# Reading the CHCHD7 Interface, One Swap at a Time

## The surface under the binder

The surface in question is mostly helical, a band of greasy side chains edged with charged ones, with a loop near the chain's end closing one side. It belongs to coiled-coil-helix-coiled-coil-helix domain-containing protein 7, from Euteleostomi, and the binder covering it is a nanobody. Structures and binding effects here are computer predictions; none was measured in an experiment.

Target sequence: MSRNVQRLRDHDTNPCLAETDASRQCMDDNNYRKDMCASYFLKYKNCRKFWHAIMIQRRRDDVKPNMPTADERENILKSIGGTPY

Starting nanobody sequence: QVQLQESGGGLVQAGGSLRLSCAASGSDLSGSMVGWYRQAPGKQREFVAISANGIILYAGSVKGRFTISRDNAKNTVYLQMNSLEPEDTAVYYCNVLKSNKLYWGQGTQVTVSA

Folding the sequences together gives this model.
Amino acid sequence: MSRNVQRLRDHDTNPCLAETDASRQCMDDNNYRKDMCASYFLKYKNCRKFWHAIMIQRRRDDVKPNMPTADERENILKSIGGTPY
Amino acid sequence: QVQLQESGGGLVQAGGSLRLSCAASGSDLSGSMVGWYRQAPGKQREFVAISANGIILYAGSVKGRFTISRDNAKNTVYLQMNSLEPEDTAVYYCNVLKSNKLYWGQGTQVTVSA
């Protein structure tokens, strides 16, 4: 019996996977110069801040799981009209 | 059931200032994520500012000009808008995320003339 655990890039546990990938792609495209990718790093930072705030609020409200699942996050973003990062 | 009412909009000349208020009733705002959003004619609603749990985010286009704050005793959220530009013209909405539900106000019009 094999255990097939989701990879490190689990969509349900990493709300900022796309932003992480975009930052990596920018670095790859720009010879690893961080100054060329500042806007991507800012988007990643804001993504983390936003979902951290949501997680704290859900914990306070006793909503499980505290970090919303991928489907729940999609619904939240849709209801606010897009990403706030 | 949370009800939100924005106020403080109006006509202002470029470079001017306005303070928007969002008064909440039906529930206490403390512990809630509150935000300001805006929608210009023919555009999608866009994020302006969010305040939650000691965390504050601003859209890049308003950072340094706008300040979100709240007064929990008055159950009210504010948006101080300075150095207004014509592109800030929009209907401004506040919202609250509480107990996994999102509540919106009806909006207040801000018009910035050149």
């Amino acid at each position: 019996m094999s255990r097939n655990v989701q990879r490190l890039r689990d969509h349900d546990t990493n709300p900022c996977l796309a932003e992480t990938d975009a930052s990596r792609q920018c670095m790859d495209d720009n010879n690893y110069r961080k100054d060329m990718c500042a806007s991507y790093f800012l988007k990643y930072k804001n993504c983390r801040k936003f979902w951290h705030a949501i997680m704290i609020q859900r914990r306070r409200d006793d909503v499980k799981p505290n970090m919303p699942t991928a489907d729940e996050r999609e619904n939240i973003l849709k209801s606010i009209g897009g990403t706030p990062y | 059931q949370v009800q939100l009412q924005e106020s403080g909009g109006g006509l202002v000349q470029a470079g001017g200032s306005l303070r928007l208020s969002c008064a909440a009733s039906g529930s206490d705002l403390s512990g809630s994520m509150v935000g300001w959003y805006r929608q210009a004619p023919g555009k999608q609603r866009e994020f302006v500012a969010i305040s939650a749990n000691g965390i504050i985010l601003y859209a890049g286009s308003v950072k340094g000009r706008f300040t979100i704050s709240r007064d929990n005793a008055k159950n009210t959220v504010y948006l101080q808008m300075n150095s207004l530009e014509p592109e800030d013209t929009a209907v401004y909405y506040c919202n609250v995320l509480k107990s996994n539900k999102l509540y919106w106000g009806q909006g207040t019009q801000v018009t910035v003339s050149a």

Binder numbering simply runs along the chain. In the starting model, the binder's CDR1 residue Met33 packs on target Phe50, Ala53 and Ile54. In CDR2, Ile50 covers target Phe50 and Pro84, while Ile55 and Leu57 lie near target Lys49. CDR3 runs past target Gln57, Arg58 and Asp61, and its Leu102 joins the framework residues Tyr37 and Trp104 around target Ile80.

## From the Ile80 side to CDR1

Determine whether predicted binding rises after Leu102 to Met, late in CDR3.

No, it stays flat. Leu102 packs on target Ser79 and Ile80; Met102 keeps only Ile80. Both side chains are apolar and similar in size, which probably explains why so little changes. The current lead keeps Leu102.

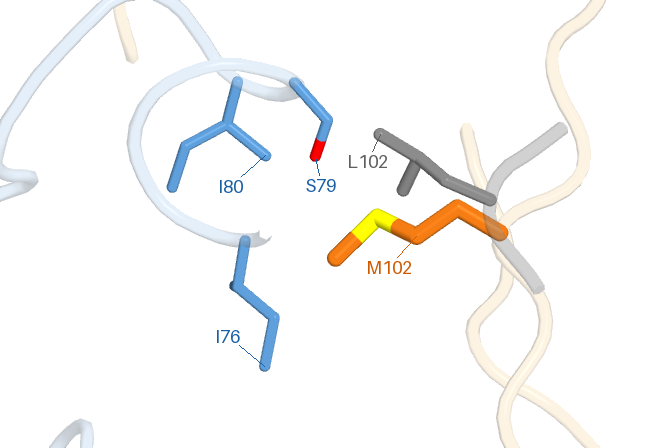
Leu102 to Met, old side chain gray and new one orange, with target Ile76, Ser79 and Ile80 in blue. In every panel, a dashed line is a polar contact in that particular model; the text counts only contacts that most of the models share.

Is the Met33 to Phe variant, changed in CDR1, a stronger or weaker binder than the current lead?

Weaker, by prediction. Phe33 packs on the same target residues as Met33: Phe50, Ala53 and Ile54. Nearby, the binder's Leu57 gains target Phe50 while Ile55 loses Ala53. These contacts do not really explain the drop; a bulkier, stiffer aromatic ring may simply suit this spot less well. Met33 stays.

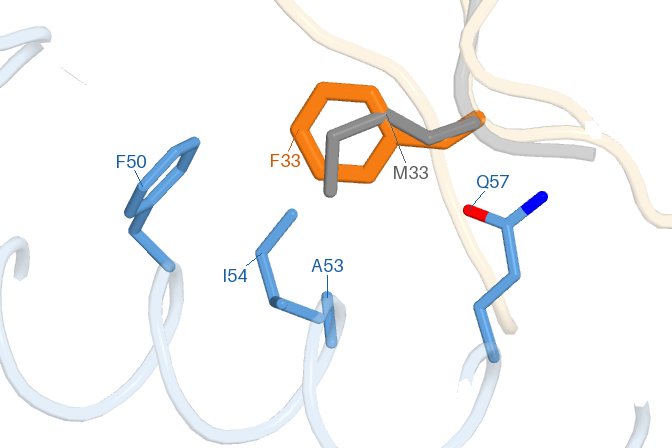
Met33 to Phe, with target Phe50, Ala53, Ile54 and Gln57.

Is the pair Ser32 to Arg in CDR1 and Asn95 to Ser in CDR3 an upgrade over the current lead for binding?

No, it is predicted to be a sideways move. Ser32 only grazes target Gln57, whereas Arg32 packs on it and forms a salt bridge with target Asp61. Arg32 also sits close to target Arg60, and that like charge may offset the gain. Asn95 has a marginal touch on target Ile80, which Ser95 gives up. Neither swap is carried forward.

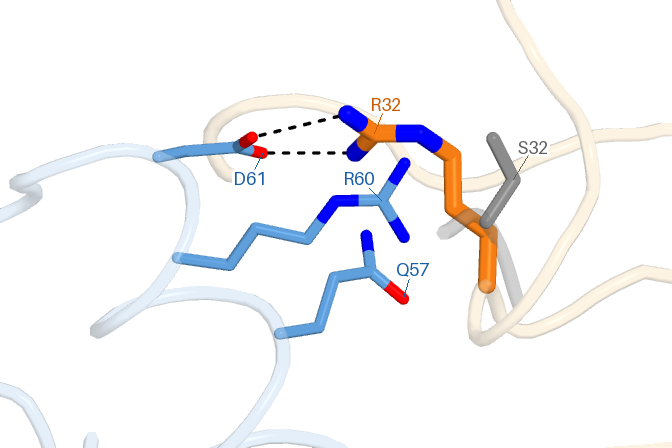
Ser32 to Arg, with target Gln57, Arg60 and Asp61.

## CDR3 along Gln57 and Asp61

Determine whether binding rises after a double swap in CDR3, Leu97 to Phe with Ser99 to Lys.

Yes, it is predicted to rise. Leu97 packs on target Gln57 alone; Phe97 spreads over Ile54, Gln57 and Arg58, though its backbone hydrogen bond to Gln57 goes. Ser99 makes a backbone hydrogen bond to target Asp61, and Lys99 keeps that bond while also packing on the residue. A larger aromatic surface and a positive charge beside an acidic residue both plausibly help, but this round cannot divide the credit. Phe97 and Lys99 join the current lead.

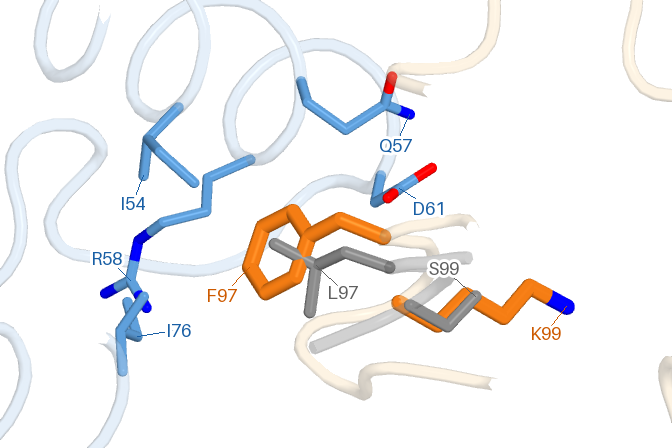
Leu97 to Phe and Ser99 to Lys, with target Ile54, Gln57, Arg58, Asp61 and Ile76.

Is the Phe97 to Asn variant a stronger or weaker binder than the current lead?

Much weaker, the prediction says. Phe97 packs on target Ile54, Gln57 and Arg58. Asn97 loses all of that packing and has just a backbone hydrogen bond to Gln57. As this swap stands alone, the loss can be tied to position 97: a small polar side chain probably cannot replace the broad apolar contact. Phe97 stays.

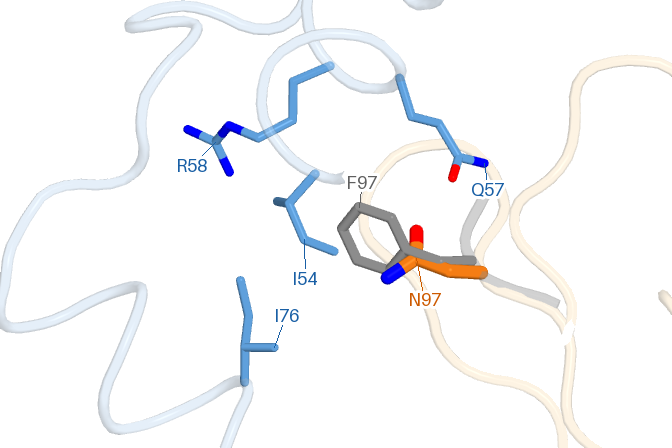
Phe97 to Asn, with target Ile54, Gln57, Arg58 and Ile76.

Is Lys98 to Tyr, between those two CDR3 positions, an upgrade over the current lead for binding?

No, it is a sideways move in the predictions. Lys98 grazes target Asp61, and Tyr98 grazes target Gln57 instead. Around it, Phe97 gains a backbone hydrogen bond to Gln57, while Lys99 no longer packs on Asp61. With so little contact before or after, the side chain at 98 probably matters little. Lys98 remains.

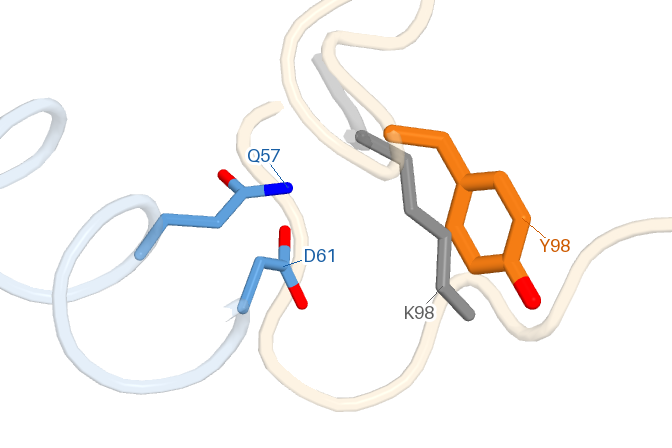
Lys98 to Tyr, with target Gln57 and Asp61.

## The Arg58 and Arg60 end, and the centre

Determine whether binding rises after Gly31 to Phe in CDR1 together with Asn100 to Pro in CDR3.

No, it is predicted to fall sharply. Gly31 offers a backbone hydrogen bond to target Arg60, and Asn100 hydrogen-bonds target Arg58 while packing on Val63. Phe31 and Pro100 have no steady target contact, and the whole binder shifts, so Met33 loses Ala53, Ile54 and Gln57. Proline lacks asparagine's polar side chain, which may be part of the trouble, but the two swaps are not separated. Both are dropped.

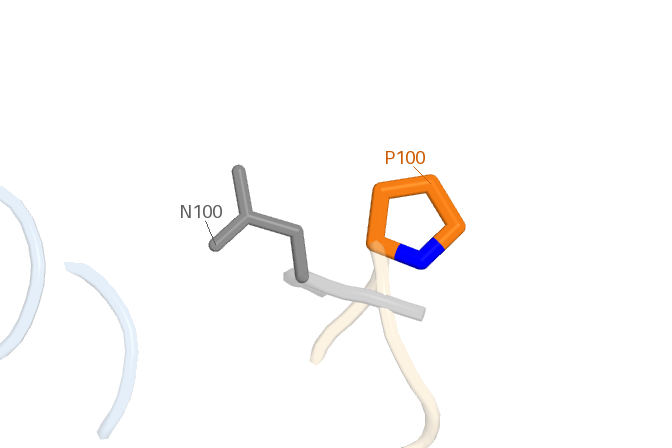
Asn100 to Pro, with the old binder laid onto the new pose and no target residue close enough to be drawn.

Is the variant with Ala52 to Pro in CDR2 and Asn95 to Asp in CDR3 a stronger or weaker binder than the current lead?

Much weaker, as predicted. Pro52 actually packs on target Ala53, which Ala52 only brushes, although the neighbouring Ile55 loses that residue. Asp95 gives up the slight touch Asn95 has on target Ile80. The contacts do not account for so large a drop, nor do they show which swap is to blame. The lead keeps Ala52 and Asn95.

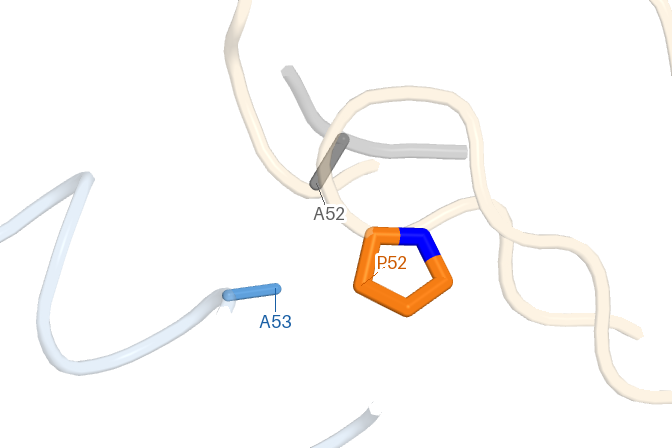
Ala52 to Pro, with target Ala53.

Is Met33 to Arg, paired with Phe97 to Asn, an upgrade over the current lead for binding?

No, it is a steep downgrade by prediction. Met33 packs on target Phe50, Ala53 and Ile54, and Phe97 on Ile54, Gln57 and Arg58; with both replaced, the model settles on no reliable placement. Asn97 alone is already predicted to be very damaging, probably through lost apolar contact, so this round says little about Arg33 itself. Met33 and Phe97 stay.

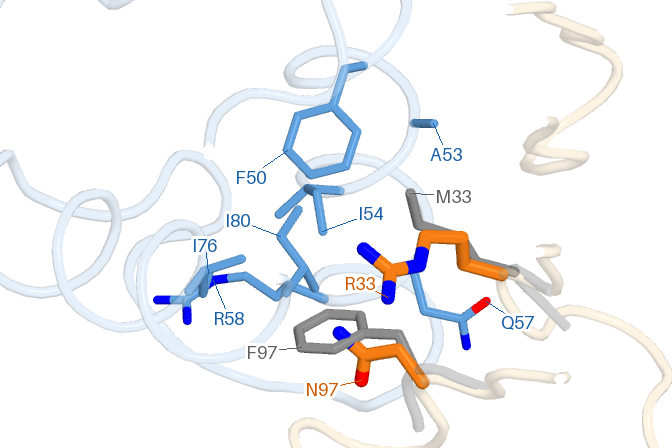
Met33 to Arg and Phe97 to Asn, laid onto the earlier design's pose, with target Phe50, Ala53, Ile54, Gln57, Arg58, Ile76 and Ile80.

## CDR1 and CDR2 over Lys49, Phe50 and Ala53

Determine whether binding rises after Met33 to Pro in CDR1 with Ala52 to Leu in CDR2.

Yes, it is predicted to rise. Pro33 packs on target Ala53 and Gln57, giving up Met33's contacts with Phe50 and Ile54. Ala52 hardly meets the target, whereas Leu52 packs on Lys49, Phe50 and Ala53. The larger apolar side chain at 52 may make up for what 33 releases, but the swaps arrive together and share the credit. Pro33 and Leu52 enter the current lead.

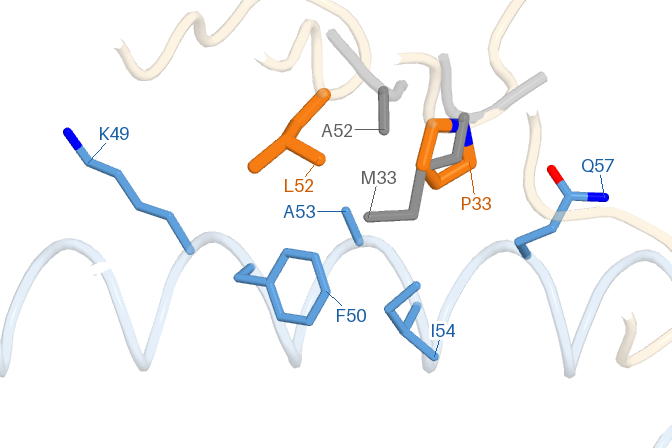
Met33 to Pro and Ala52 to Leu, with target Lys49, Phe50, Ala53, Ile54 and Gln57.

Is the Ile55 to Ser variant, changed in CDR2, a stronger or weaker binder than the current lead?

Stronger, according to the prediction. Ile55 packs on target Lys49, and Ser55 merely grazes it, so the gain comes despite less contact. One possible reason is that a small polar side chain is more at ease than a greasy one beside a charged lysine. Ser55 is carried forward.

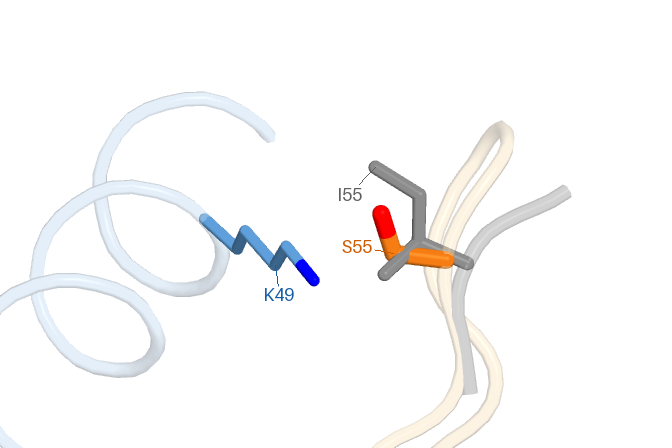
Ile55 to Ser, with target Lys49.

## CDR3 again, and the neighbours of Arg60

Is Leu102 to Phe an upgrade over the current lead for binding?

No, it is a sideways move as modelled. In this lead Leu102 packs on target Ile76; Phe102 reaches Phe50, Ile76 and Ile80. Elsewhere, the binder's Ile50 loses Pro84 and Trp104 loses its hydrogen bond to Ser79. The added aromatic contact is probably cancelled by those losses. Leu102 stays.

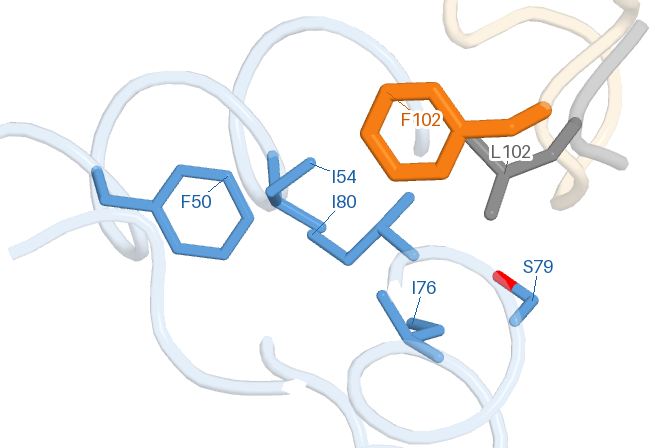
Leu102 to Phe, with target Phe50, Ile54, Ile76, Ser79 and Ile80.

Determine whether binding rises after Asn53 to Met in CDR2 alongside Asn100 to Pro in CDR3.

No, it is predicted to fall sharply. Met53 packs on target Ala53, Ile54 and Gln57, where Asn53 only skims Arg60. Pro100, however, lacks Asn100's hydrogen bond to Arg58 and its packing on Val63. The binder shifts again, and Ser32 loses its hydrogen bond to Gln57. Losing the polar side chain at 100 may contribute, though Met53 cannot be cleared. Both asparagines stay.

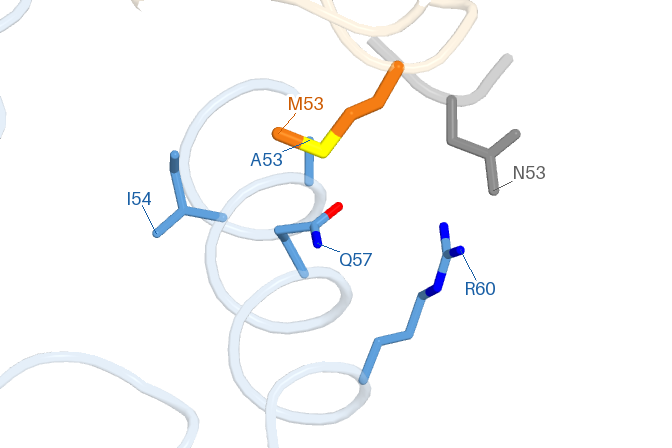
Asn53 to Met, with target Ala53, Ile54, Gln57 and Arg60.

Is the variant with Ser30 to Gln in CDR1 and Lys98 to Ser in CDR3 a stronger or weaker binder than the current lead?

Neither; it is predicted to be about on par. Gln30 gains a backbone hydrogen bond to target Arg60, which Ser30 barely meets. Lys98 and Ser98 both skim Gln57 and Asp61. Position 98 probably sits too lightly on the target for its charge to count for much. The lead is unchanged.

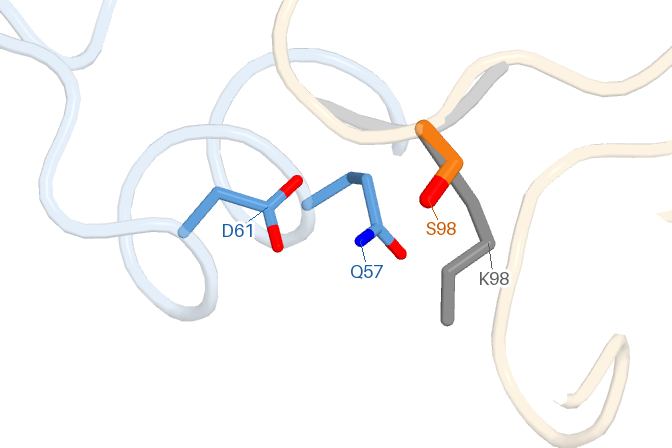
Lys98 to Ser, with target Gln57 and Asp61.

Is Pro33 to Val, paired with Asn95 to Arg, an upgrade over the current lead for binding?

No, the prediction is a steep downgrade. Pro33 packs on target Ala53 and Gln57, and Asn95 just touches Ile80; the variant has no placement that can be trusted. Valine is apolar too, so lost greasiness is not an obvious cause, and the contacts cannot say which swap does the harm. Pro33 and Asn95 remain.

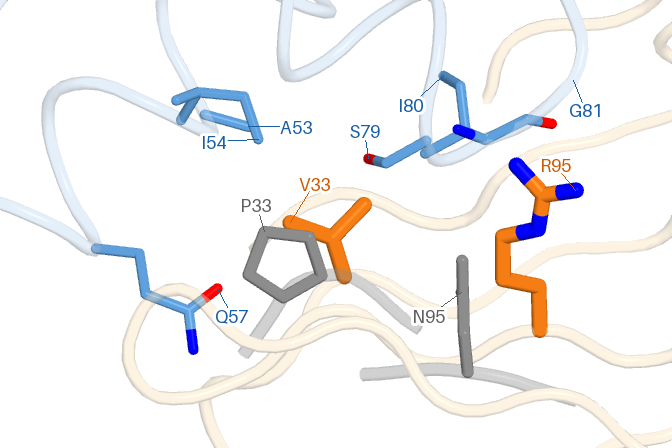
Pro33 to Val and Asn95 to Arg, with target Ala53, Ile54, Gln57, Ser79, Ile80 and Gly81.

Determine whether binding rises after Pro33 to Asp in CDR1 with Leu52 to Glu in CDR2.

No, it is predicted to fall sharply. Pro33 packs on target Ala53 and Gln57, and Leu52 on Lys49, Phe50 and Ala53. With two acidic residues there, no dependable placement emerges. Glutamate might seem a match for Lys49, but charge probably sits poorly against Phe50 and Ala53. The swaps are not separated, and neither is kept.

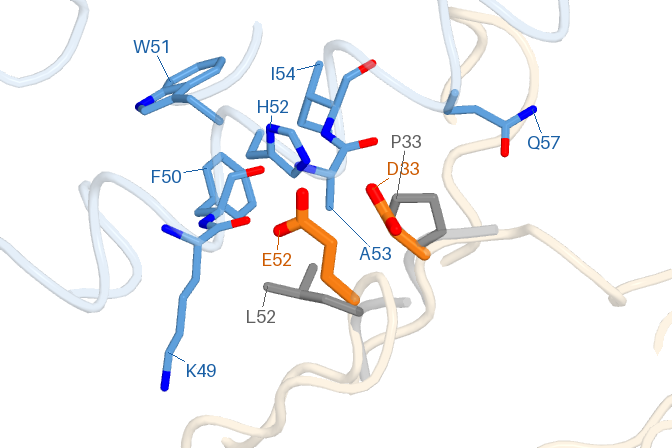
Pro33 to Asp and Leu52 to Glu, laid onto the earlier design's pose, with target Lys49, Phe50, Trp51, His52, Ala53, Ile54 and Gln57.

## The finished interface

The overall best design carries Pro33, Leu52, Ser55, Phe97 and Lys99, and is predicted to bind far better than the start.

Final nanobody sequence: QVQLQESGGGLVQAGGSLRLSCAASGSDLSGSPVGWYRQAPGKQREFVAISLNGSILYAGSVKGRFTISRDNAKNTVYLQMNSLEPEDTAVYYCNVFKKNKLYWGQGTQVTVSA

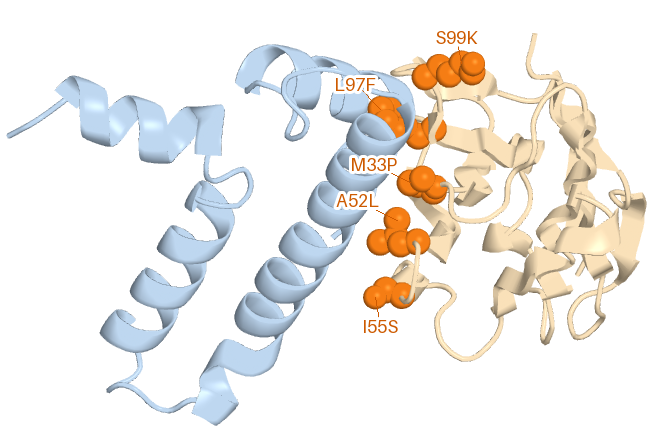
The whole final complex, target pale blue and binder pale orange, with side chains that differ from the start as orange spheres.

## What this target wants from a binder

The predictions favor a broad aromatic side chain at 97, over target Ile54, Gln57, Arg58 and Ile76; small, polar Asn is the clearest thing to avoid there. They favor apolar Leu52 over Lys49, Phe50 and Ala53 alongside Pro33, though that pair was only tested together. At 33, Phe is weaker than Met in the early lead, while Arg, Asp and Val appear only in failing pairs. At 55, small, polar Ser is favored over Ile.

Lys99 suits acidic Asp61, but its share of the gain is unproven. Asn100, which meets Arg58 and Val63, is best kept: Pro100 appears in both shifted poses, each time with a partner swap. Position 102 accepts Leu, Met or Phe about equally, and 98 tolerates Lys, Tyr or Ser. Position 95 stays unresolved, since its swaps always came with others.